# Refining an antibody Fv against a Trichuris acyl carrier protein

The surface covered by the starting antibody was made up of an aromatic loop near the target's N-terminus, a helix bearing leucines and charged side chains, and the loop that follows that helix. The target was an acyl carrier protein from Trichuris, and the sequence used may represent a single domain. All structures and binding outcomes described here were computed, and none was measured in an assay.

Target sequence: MPKAGRVFFGHKPPYTMKTVRDRVLLVLQLYDKINPDKLTLSSHFTNDLGLDSLDQVEVIMAMEEEFGFEIPPADGELLMTPGDIVKYVCRKEDVYE

Starting design: VH: DVQLQESGPSLVKPSQTLSLTCSVTGDSIGRNFWSWIRKFPGNRLEYMGYVSSSGSAVYNPSLKSRISITRDTSKNQYYLDLNSVTTEDTATYYCANVFLQYWGQGTLVTVSA VL: DIVLTQSPATLSVTPGNSVSLSCRASQSVEEFLHWYQQKSHESPRLLIKFADELDSGIPSRFSGSGSGTDFTLSINSVETEDFGMYFCQQARNRVFTFGGGTKLEIK

In silico complex, binder last:
């Protein structure tokens, strides 16, 4: 059963690549373990942002909450950068650039 | 719909702690990020900080260790405590979600002897 | 801290004319800049998010542009209900900061 999501900007908007990217980055920079100055679409969660495996689970859960769908653990393990999350969410939301 | 309402004293004496409550309806505070903002006389806005969905808080460094933002998920409320206030802390205080889309009505707090 | 400088401080305009309000950041905030309107005795109202995205219910006469350090809020054909204060806010760093505001007043 899909997890009920929480959209920070009210009701779920019509997504574009830009709006998905902006929301992913904004959600991530609110975490106190993430240095906003190091946060880019290509920043590696482990190598560049210093997250451990539990932190990465929490990041994936935050994305599920924001976008309102579940990310299977097997898929989540492959999402190592914010850009990976953006691509995944765009695919799930049928966003074409 | 999400609604926020500030409550607390309108007058606080210097050196005391300013304590405010934000009551949230229409959403659970445990699943979101919630902030405090204040507006000084002269229309200057200051973002004071926020409490995360995990219960940890991030504060504006200008408030140093004087500020505490906490929550009680069972009451669906979050709180501002600002210690050692001076007349420079006189402002209208707002609660809001972290992205400032939903705002309370604001409450004027005057710090005066 | 990221400092946001808004100009002009006050802008007098006759309804029906168009205006542009400026916000300049002390360092790049990319597209993470939001605009708010605050009328007397009201709470701030979100207008524009992420530099150029209108919030739900905001009239199309409002538009935003810019990225990096230079941002503009434009109001096409100002209406009497548009008078009040306008603030920009950066969301690039989690200790968000506001500009000093521009007062839009009737000429």
């Amino acid at each position: 059963m899909p997890k009920a999501g929480r959209v920070f900007f009210g009701h779920k908007p019509p997504y574009t690549m830009k709006t998905v990217r902006d929301r992913v980055l904004l959600v991530l920079q609110l975490y106190d373990k993430i240095n906003p100055d190091k946060l880019t679409l290509s920043s590696h969660f482990t190598n560049d942002l210093g997250l451990d495996s539990l932190d990465q689970v929490e990041v994936i859960m935050a994305m599920e909450e924001e976008f309102g769908f579940e990310i299977p653990p097997a898929d989540g393990e492959l999402l190592m950068t914010p850009g990976d999350i953006v691509k995944y969410v765009c695919r799930k939301e049928d966003v074409y650039e | 719909d999400v609604q926020l309402q500030e409550s607390g004293p309108s007058l606080v004496k210097p050196s005391q702690t300013l304590s405010l409550t934000c009551s949230v309806t229409g959403d659970s505070i445990g699943r979101n990020f919630w902030s405090w903002i204040r507006k000084f006389p002269g229309n200057r806005l200051e973002y004071m900080g926020y409490v995360s969905s995990s219960g940890s808080a991030v504060y504006n460094p200008s408030l140093k260790s004087r500020i505490s933002i906490t929550r009680d998920t069972s009451k669906n409320q979050y709180y501002l405590d600002l210690n050692s206030v001076t007349t420079e802390d006189t402002a209208t205080y707002y609660c809001a979600n972290v992205f400032l889309q939903y705002w309370g009505q604001g409450t004027l707090v005057t710090v005066s002897a | 801290d990221i400092v946001l400088t808004q100009s002009p401080a006050t802008l007098s305009v006759t309804p029906g004319n168009s205006v542009s309000l400026s916000c300049r950041a002390s360092q790049s905030v990319e597209e993470f800049l939001h605009w708010y309107q605050q009328k007397s005795h009201e709470s701030p109202r979100l207008l524009i998010k992420f530099a150029d995205e209108l919030d739900s219910g905001i009239p199309s006469r409002f538009s935003g542009s810019g990225s990096g350090t230079d941002f503009t809020l434009s109001i096409n054909s100002v209406e009497t209900e548009d008078f009040g204060m306008y603030f920009c806010q950066q969301a690039r760093n989690r200790v968000f900061t506001f500009g000093g505001g521009t007062k839009l007043e009737i000429k």

Antibody residues carry the prefix H: or L: for the heavy or light chain, and target residues have none. Numbering is sequential along each chain.

In the starting model, H:F99 lay against F8, F9, L26 and L30. H:F33, H:Y50 and H:V98 also gathered around L30, while L:F32 and L:F50 covered L26. Among the polar contacts, L:E53 formed a salt bridge with R23, and L:R94 hydrogen-bonded to the backbone from Q29 into the next loop. Each mutant was made from, and compared with, the best design so far.

## 1. L:E31S

With L:E31S, predicted binding was essentially unchanged. The CDR-L1 glutamate had formed a salt bridge with R21 but also sat close to the like charge of D22. Serine gave up both interactions and hydrogen-bonded to D22, while elsewhere H:R31 gained a salt bridge with E65. The gains and losses may simply have cancelled, and the starting design was retained.

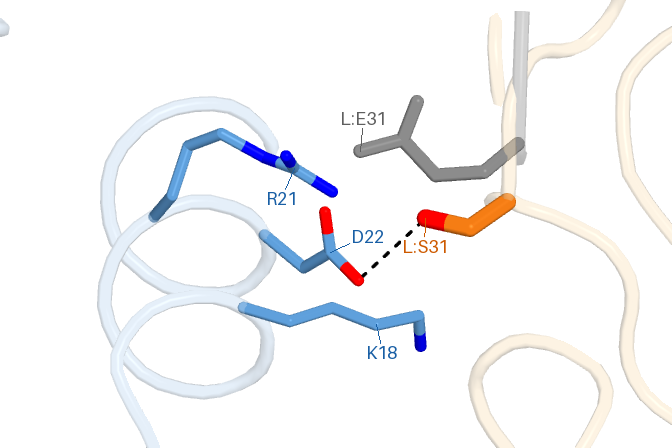
L:E31S is shown with K18, R21 and D22, with the old side chain in gray, the new one in orange and target residues in blue. Throughout, dashed lines are the polar contacts of just the one model drawn; the text follows the consensus of the predictions, so the two can differ.

## 2. H:S53L

The H:S53L mutant was predicted to bind better. Serine at this CDR-H2 position had made no lasting contact, whereas leucine reached the ring of Y31 and the methyl group of A62. The antibody also settled differently on the target. H:R31 gained contact with M61 and a salt bridge with E65, although the bridge between L:D52 and K18 was lost.

A larger nonpolar side chain probably helped by covering hydrophobic surface that serine could not reach. This mutant became the best design so far.

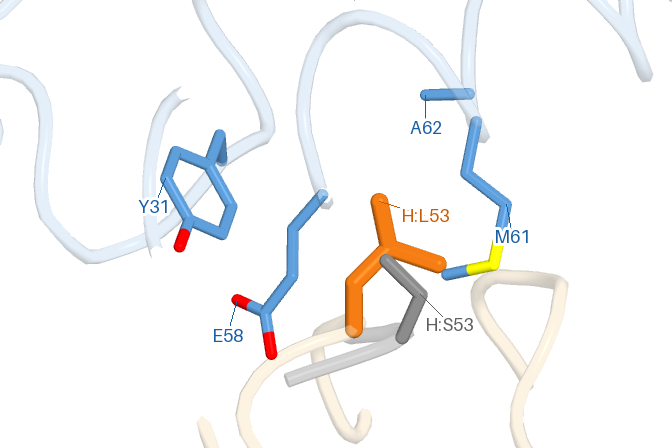
H:S53L is shown with Y31, E58, M61 and A62, with the old binder superimposed on the new pose.

## 3. H:N32I

H:N32I was expected to give a much weaker binder. The CDR-H1 asparagine had only grazed R6 and E65. Isoleucine made contact with A62, but the neighboring H:R31 lost its contact with M61.

These small changes do not account for so large an effect. One possibility is that a β-branched, nonpolar residue disturbed the shape of the loop. The mutation was discarded.

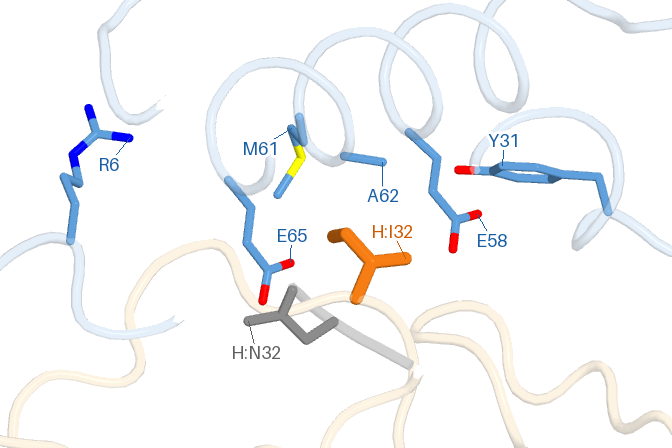
H:N32I is shown with R6, Y31, E58, M61, A62 and E65.

## 4. L:E31S with H:S53L present

When L:E31S was introduced into the design carrying H:S53L, predicted binding was reduced. Here the glutamate lay against K18, still near D22. Serine again hydrogen-bonded to D22, but the K18 contact disappeared, as did the contact between H:L53 and A62.

The same mutation had been neutral in the starting design, so its effect appeared to depend on the surrounding interface. In neither setting did removing the like-charge pair bring a net benefit. The glutamate stayed.

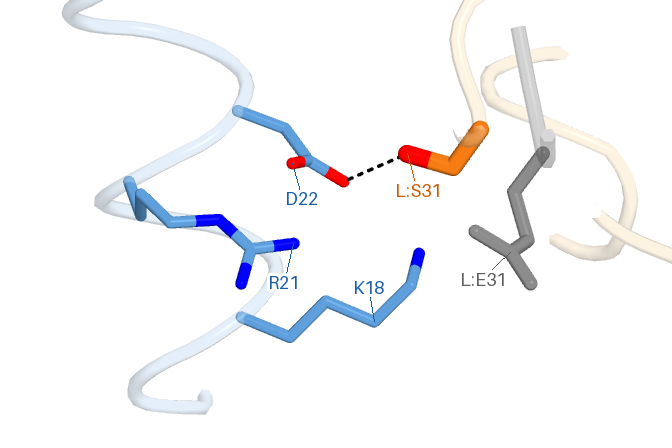
L:E31S is shown beside K18, R21 and D22.

## 5. L:A91V

L:A91V was predicted to be helpful. Alanine at this CDR-L3 position had scarcely reached L26 and Q29, while valine rested against L26. New contacts also appeared between L:F32 and L25, L:R92 and P36, and H:Y102 and G10. Losses included the contact of H:R31 with M61 and the hydrogen bond from H:S52 to the D32 backbone.

Valine's extra methyl groups plausibly filled space beside a leucine already surrounded by aromatic rings. The mutation was carried forward with H:S53L.

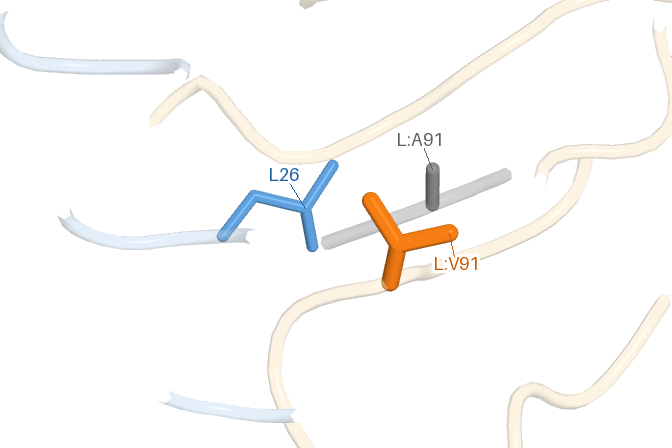
L:A91V is shown next to L26.

## 6. H:F99P

The H:F99P mutant was predicted to bind worse. The CDR-H3 phenylalanine had spanned F8, F9, L26 and L30, joining the target's aromatic loop to the leucines of its helix. Proline kept no persistent contact with the target, and nearby H:Q101 and H:Y102 lost their interactions with G10.

H:S52 gained hydrogen bonds to D32, but these apparently could not make up for uncovering the hydrophobic patch. Proline may also have constrained the loop. The mutant was set aside.

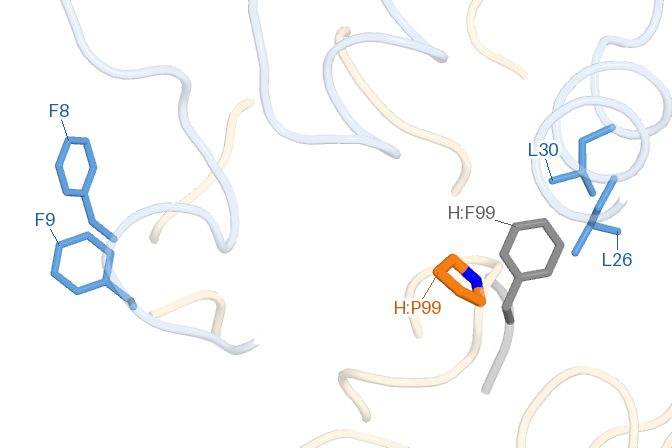
H:F99P is shown with F8, F9, L26 and L30.

## 7. H:R31L

H:R31L was predicted to be harmless, though it brought no gain. In the best design so far, this CDR-H1 arginine lay against E65 without a steady salt bridge. Leucine only brushed F8 and E65. The arginine's contact therefore seemed to contribute little in this setting, and the substitution was not adopted.

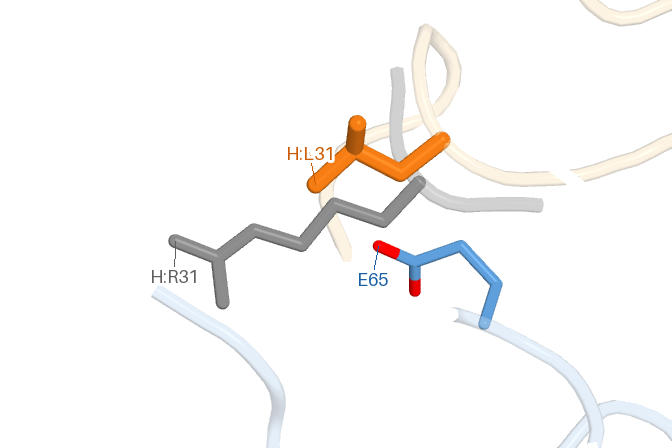
H:R31L is shown near E65.

## 8. H:F99I

Predicted binding was reduced by H:F99I. Isoleucine preserved the contacts with F8 and F9 but did not reach L26 or L30. Elsewhere, L:R92 gained a hydrogen bond to Q29 and lost contact with P36.

Taken with the proline mutant, this suggested that nonpolar character alone was insufficient. The site seemed to need a side chain large enough to touch both the loop and the helix. Phenylalanine was kept.

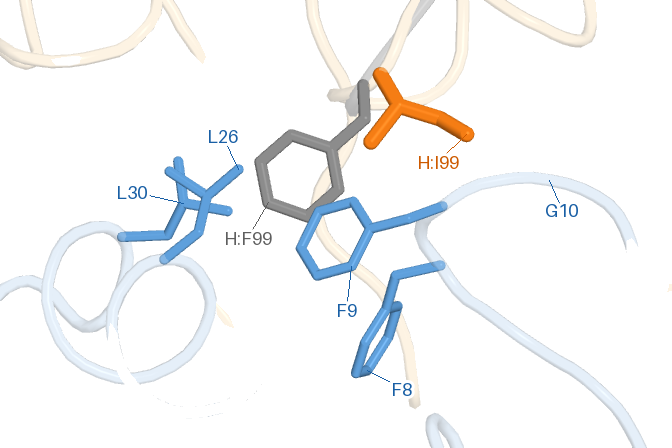
H:F99I is shown with F8, F9, G10, L26 and L30.

## 9. H:S56G + H:V58I

The double mutant H:S56G + H:V58I was expected to be a stronger binder. Both positions lie in CDR-H2. H:S56 had made no stable contact, and glycine approached D32 only marginally. Isoleucine lay against D32, as valine had.

The clearer changes were indirect. The antibody repositioned, H:S52 hydrogen-bonded to both the side chain and backbone of D32, and H:R31 regained M61. Some contacts with F9, G10 and R21 were lost. Glycine's flexibility or isoleucine's added bulk may have seated the loop better around D32, but neither mutation was tested alone. The pair was carried forward together.

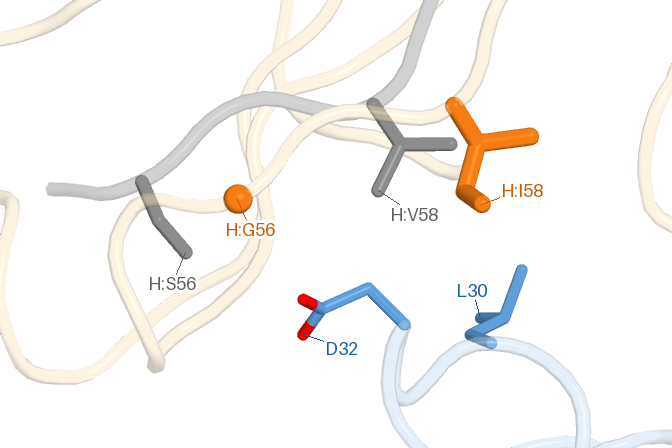
H:S56G + H:V58I is shown with L30 and D32.

## 10. L:R92K

L:R92K left predicted binding about the same. This CDR-L3 residue hydrogen-bonded to Q29 through its own backbone, which lysine did just as arginine had. New contacts from L:F50 to D22 and from the L:V91 backbone to Q29 brought no evident advantage. A main-chain interaction can survive a side-chain exchange, which probably explains the tolerance. Arginine remained in place.

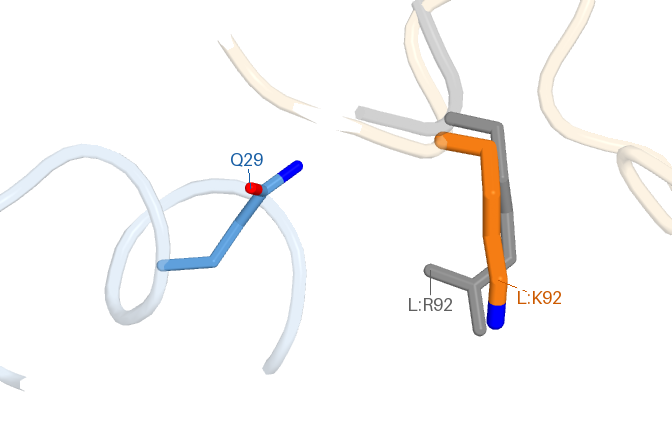
L:R92K is shown beside Q29.

## 11. H:S54T

H:S54T was predicted to be harmful. The CDR-H2 serine had touched Y31 and hydrogen-bonded to D32. Threonine kept both interactions and added nonpolar contact with D32 and K33, but H:S52 lost its hydrogen bond to the D32 backbone.

The extra methyl group may have disturbed the close fit between the two loops, so that added contact did not mean a better interface. The mutation was not kept.

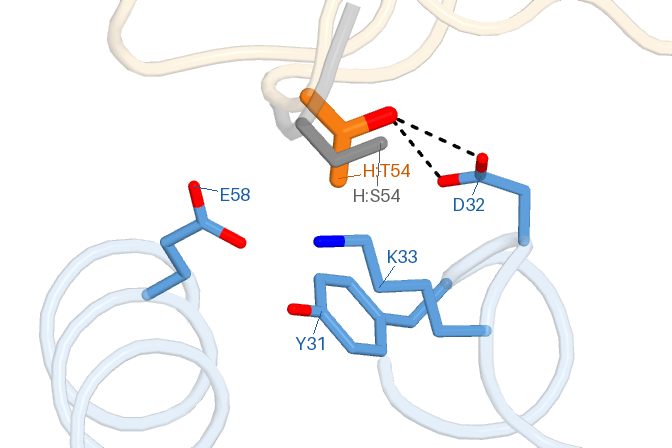
H:S54T is shown with Y31, D32, K33 and E58.

## 12. L:E53D

Predicted binding was unchanged by L:E53D, to a close approximation. The CDR-L2 glutamate had formed a salt bridge with R23, and the shorter aspartate formed it too. The flexible arginine could presumably meet a carboxylate at either length. The best design so far kept its glutamate.

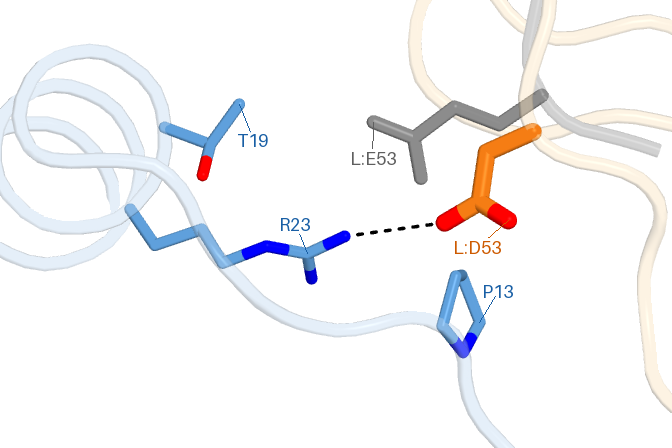
L:E53D is shown with P13, T19 and R23.

## 13. L:R92K + L:N93T

The L:R92K + L:N93T mutant was predicted to bind about as well as the best design so far. Lysine again preserved the backbone hydrogen bond to Q29, and threonine, like the asparagine it replaced, made only glancing contact with that residue. These conservative CDR-L3 exchanges left the interface much as it was, and neither was adopted.

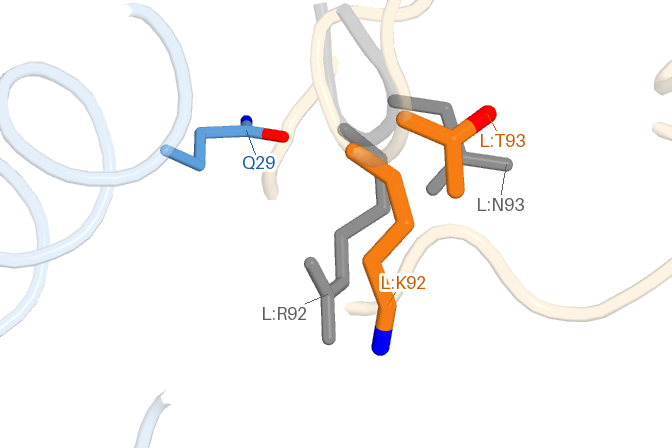
L:R92K + L:N93T is shown next to Q29.

## 14. H:S52Y

With H:S52Y, the antibody was predicted to bind worse. The small CDR-H2 serine had nestled against D32, hydrogen-bonding to its side chain and backbone. Tyrosine lay against Y31 instead. H:S54 also lost its interactions with Y31 and D32 and bonded to E58.

The bulky ring appeared to displace the polar network around D32, a loss that aromatic contact did not repay. Serine was retained.

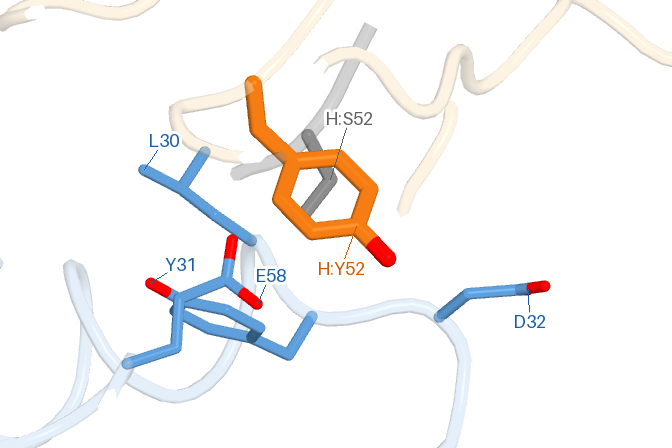
H:S52Y is shown with L30, Y31, D32 and E58.

## 15. H:S54Q

H:S54Q was expected to make a far weaker binder. Glutamine still touched Y31, but it hydrogen-bonded to D55 and E58 in place of D32. H:S52 lost its bond to the D32 backbone, H:L53 lost A62, and H:R31 lost M61.

Both threonine and glutamine at this position thus disrupted the neighboring H:S52 bond, suggesting little room for anything larger than serine. The longer glutamine unsettled more of the heavy-chain interface and was rejected.

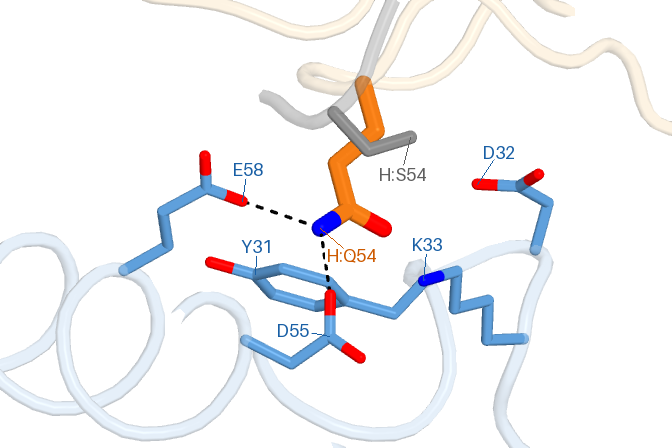
H:S54Q is shown with Y31, D32, K33, D55 and E58.

## The final design

The best design overall was mutant 9, which carried H:S53L + H:S56G + H:V58I + L:A91V. It was predicted to bind far better than the starting antibody, and its interface was modelled with confidence.

Final design: VH: DVQLQESGPSLVKPSQTLSLTCSVTGDSIGRNFWSWIRKFPGNRLEYMGYVSLSGGAIYNPSLKSRISITRDTSKNQYYLDLNSVTTEDTATYYCANVFLQYWGQGTLVTVSA VL: DIVLTQSPATLSVTPGNSVSLSCRASQSVEEFLHWYQQKSHESPRLLIKFADELDSGIPSRFSGSGSGTDFTLSINSVETEDFGMYFCQQVRNRVFTFGGGTKLEIK

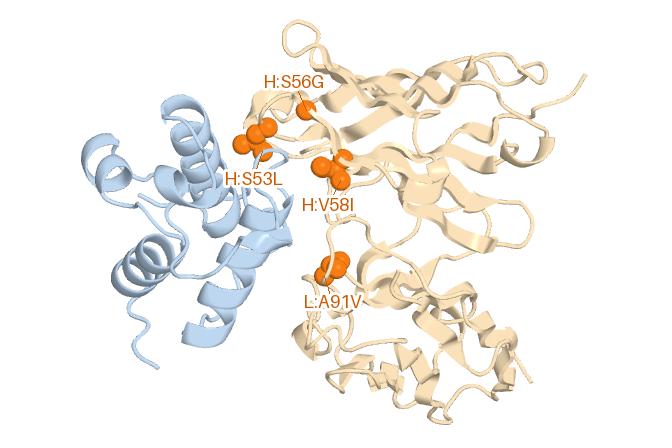
The final complex is shown with the target in pale blue, the binder in pale orange and the side chains that differ from the start as orange spheres.

## What this target wants from a binder

The predictions favored a large aromatic residue at H:99, spanning F8, F9, L26 and L30, with H:F33, H:Y50, L:F32 and L:F50 around the same patch. They also favored modest hydrophobic enlargement nearby. Leucine at H:53 reached the helix bearing M61 and A62. Valine at L:91 touched L26 when introduced, although that contact was not evident in the final model.

Around D32, the predictions favored small hydroxyl side chains at H:52 and H:54, along with the H:G56 and H:I58 pair. L:R94 bonded to the target backbone at Q29 and I34, but was never varied. Either acidic residue suited L:53 opposite R23, and either arginine or lysine suited L:92.

The changes to avoid, on these predictions, were shrinking H:F99, enlarging H:S52 or H:S54, placing isoleucine at H:32, and replacing L:E31 with serine once H:L53 was present.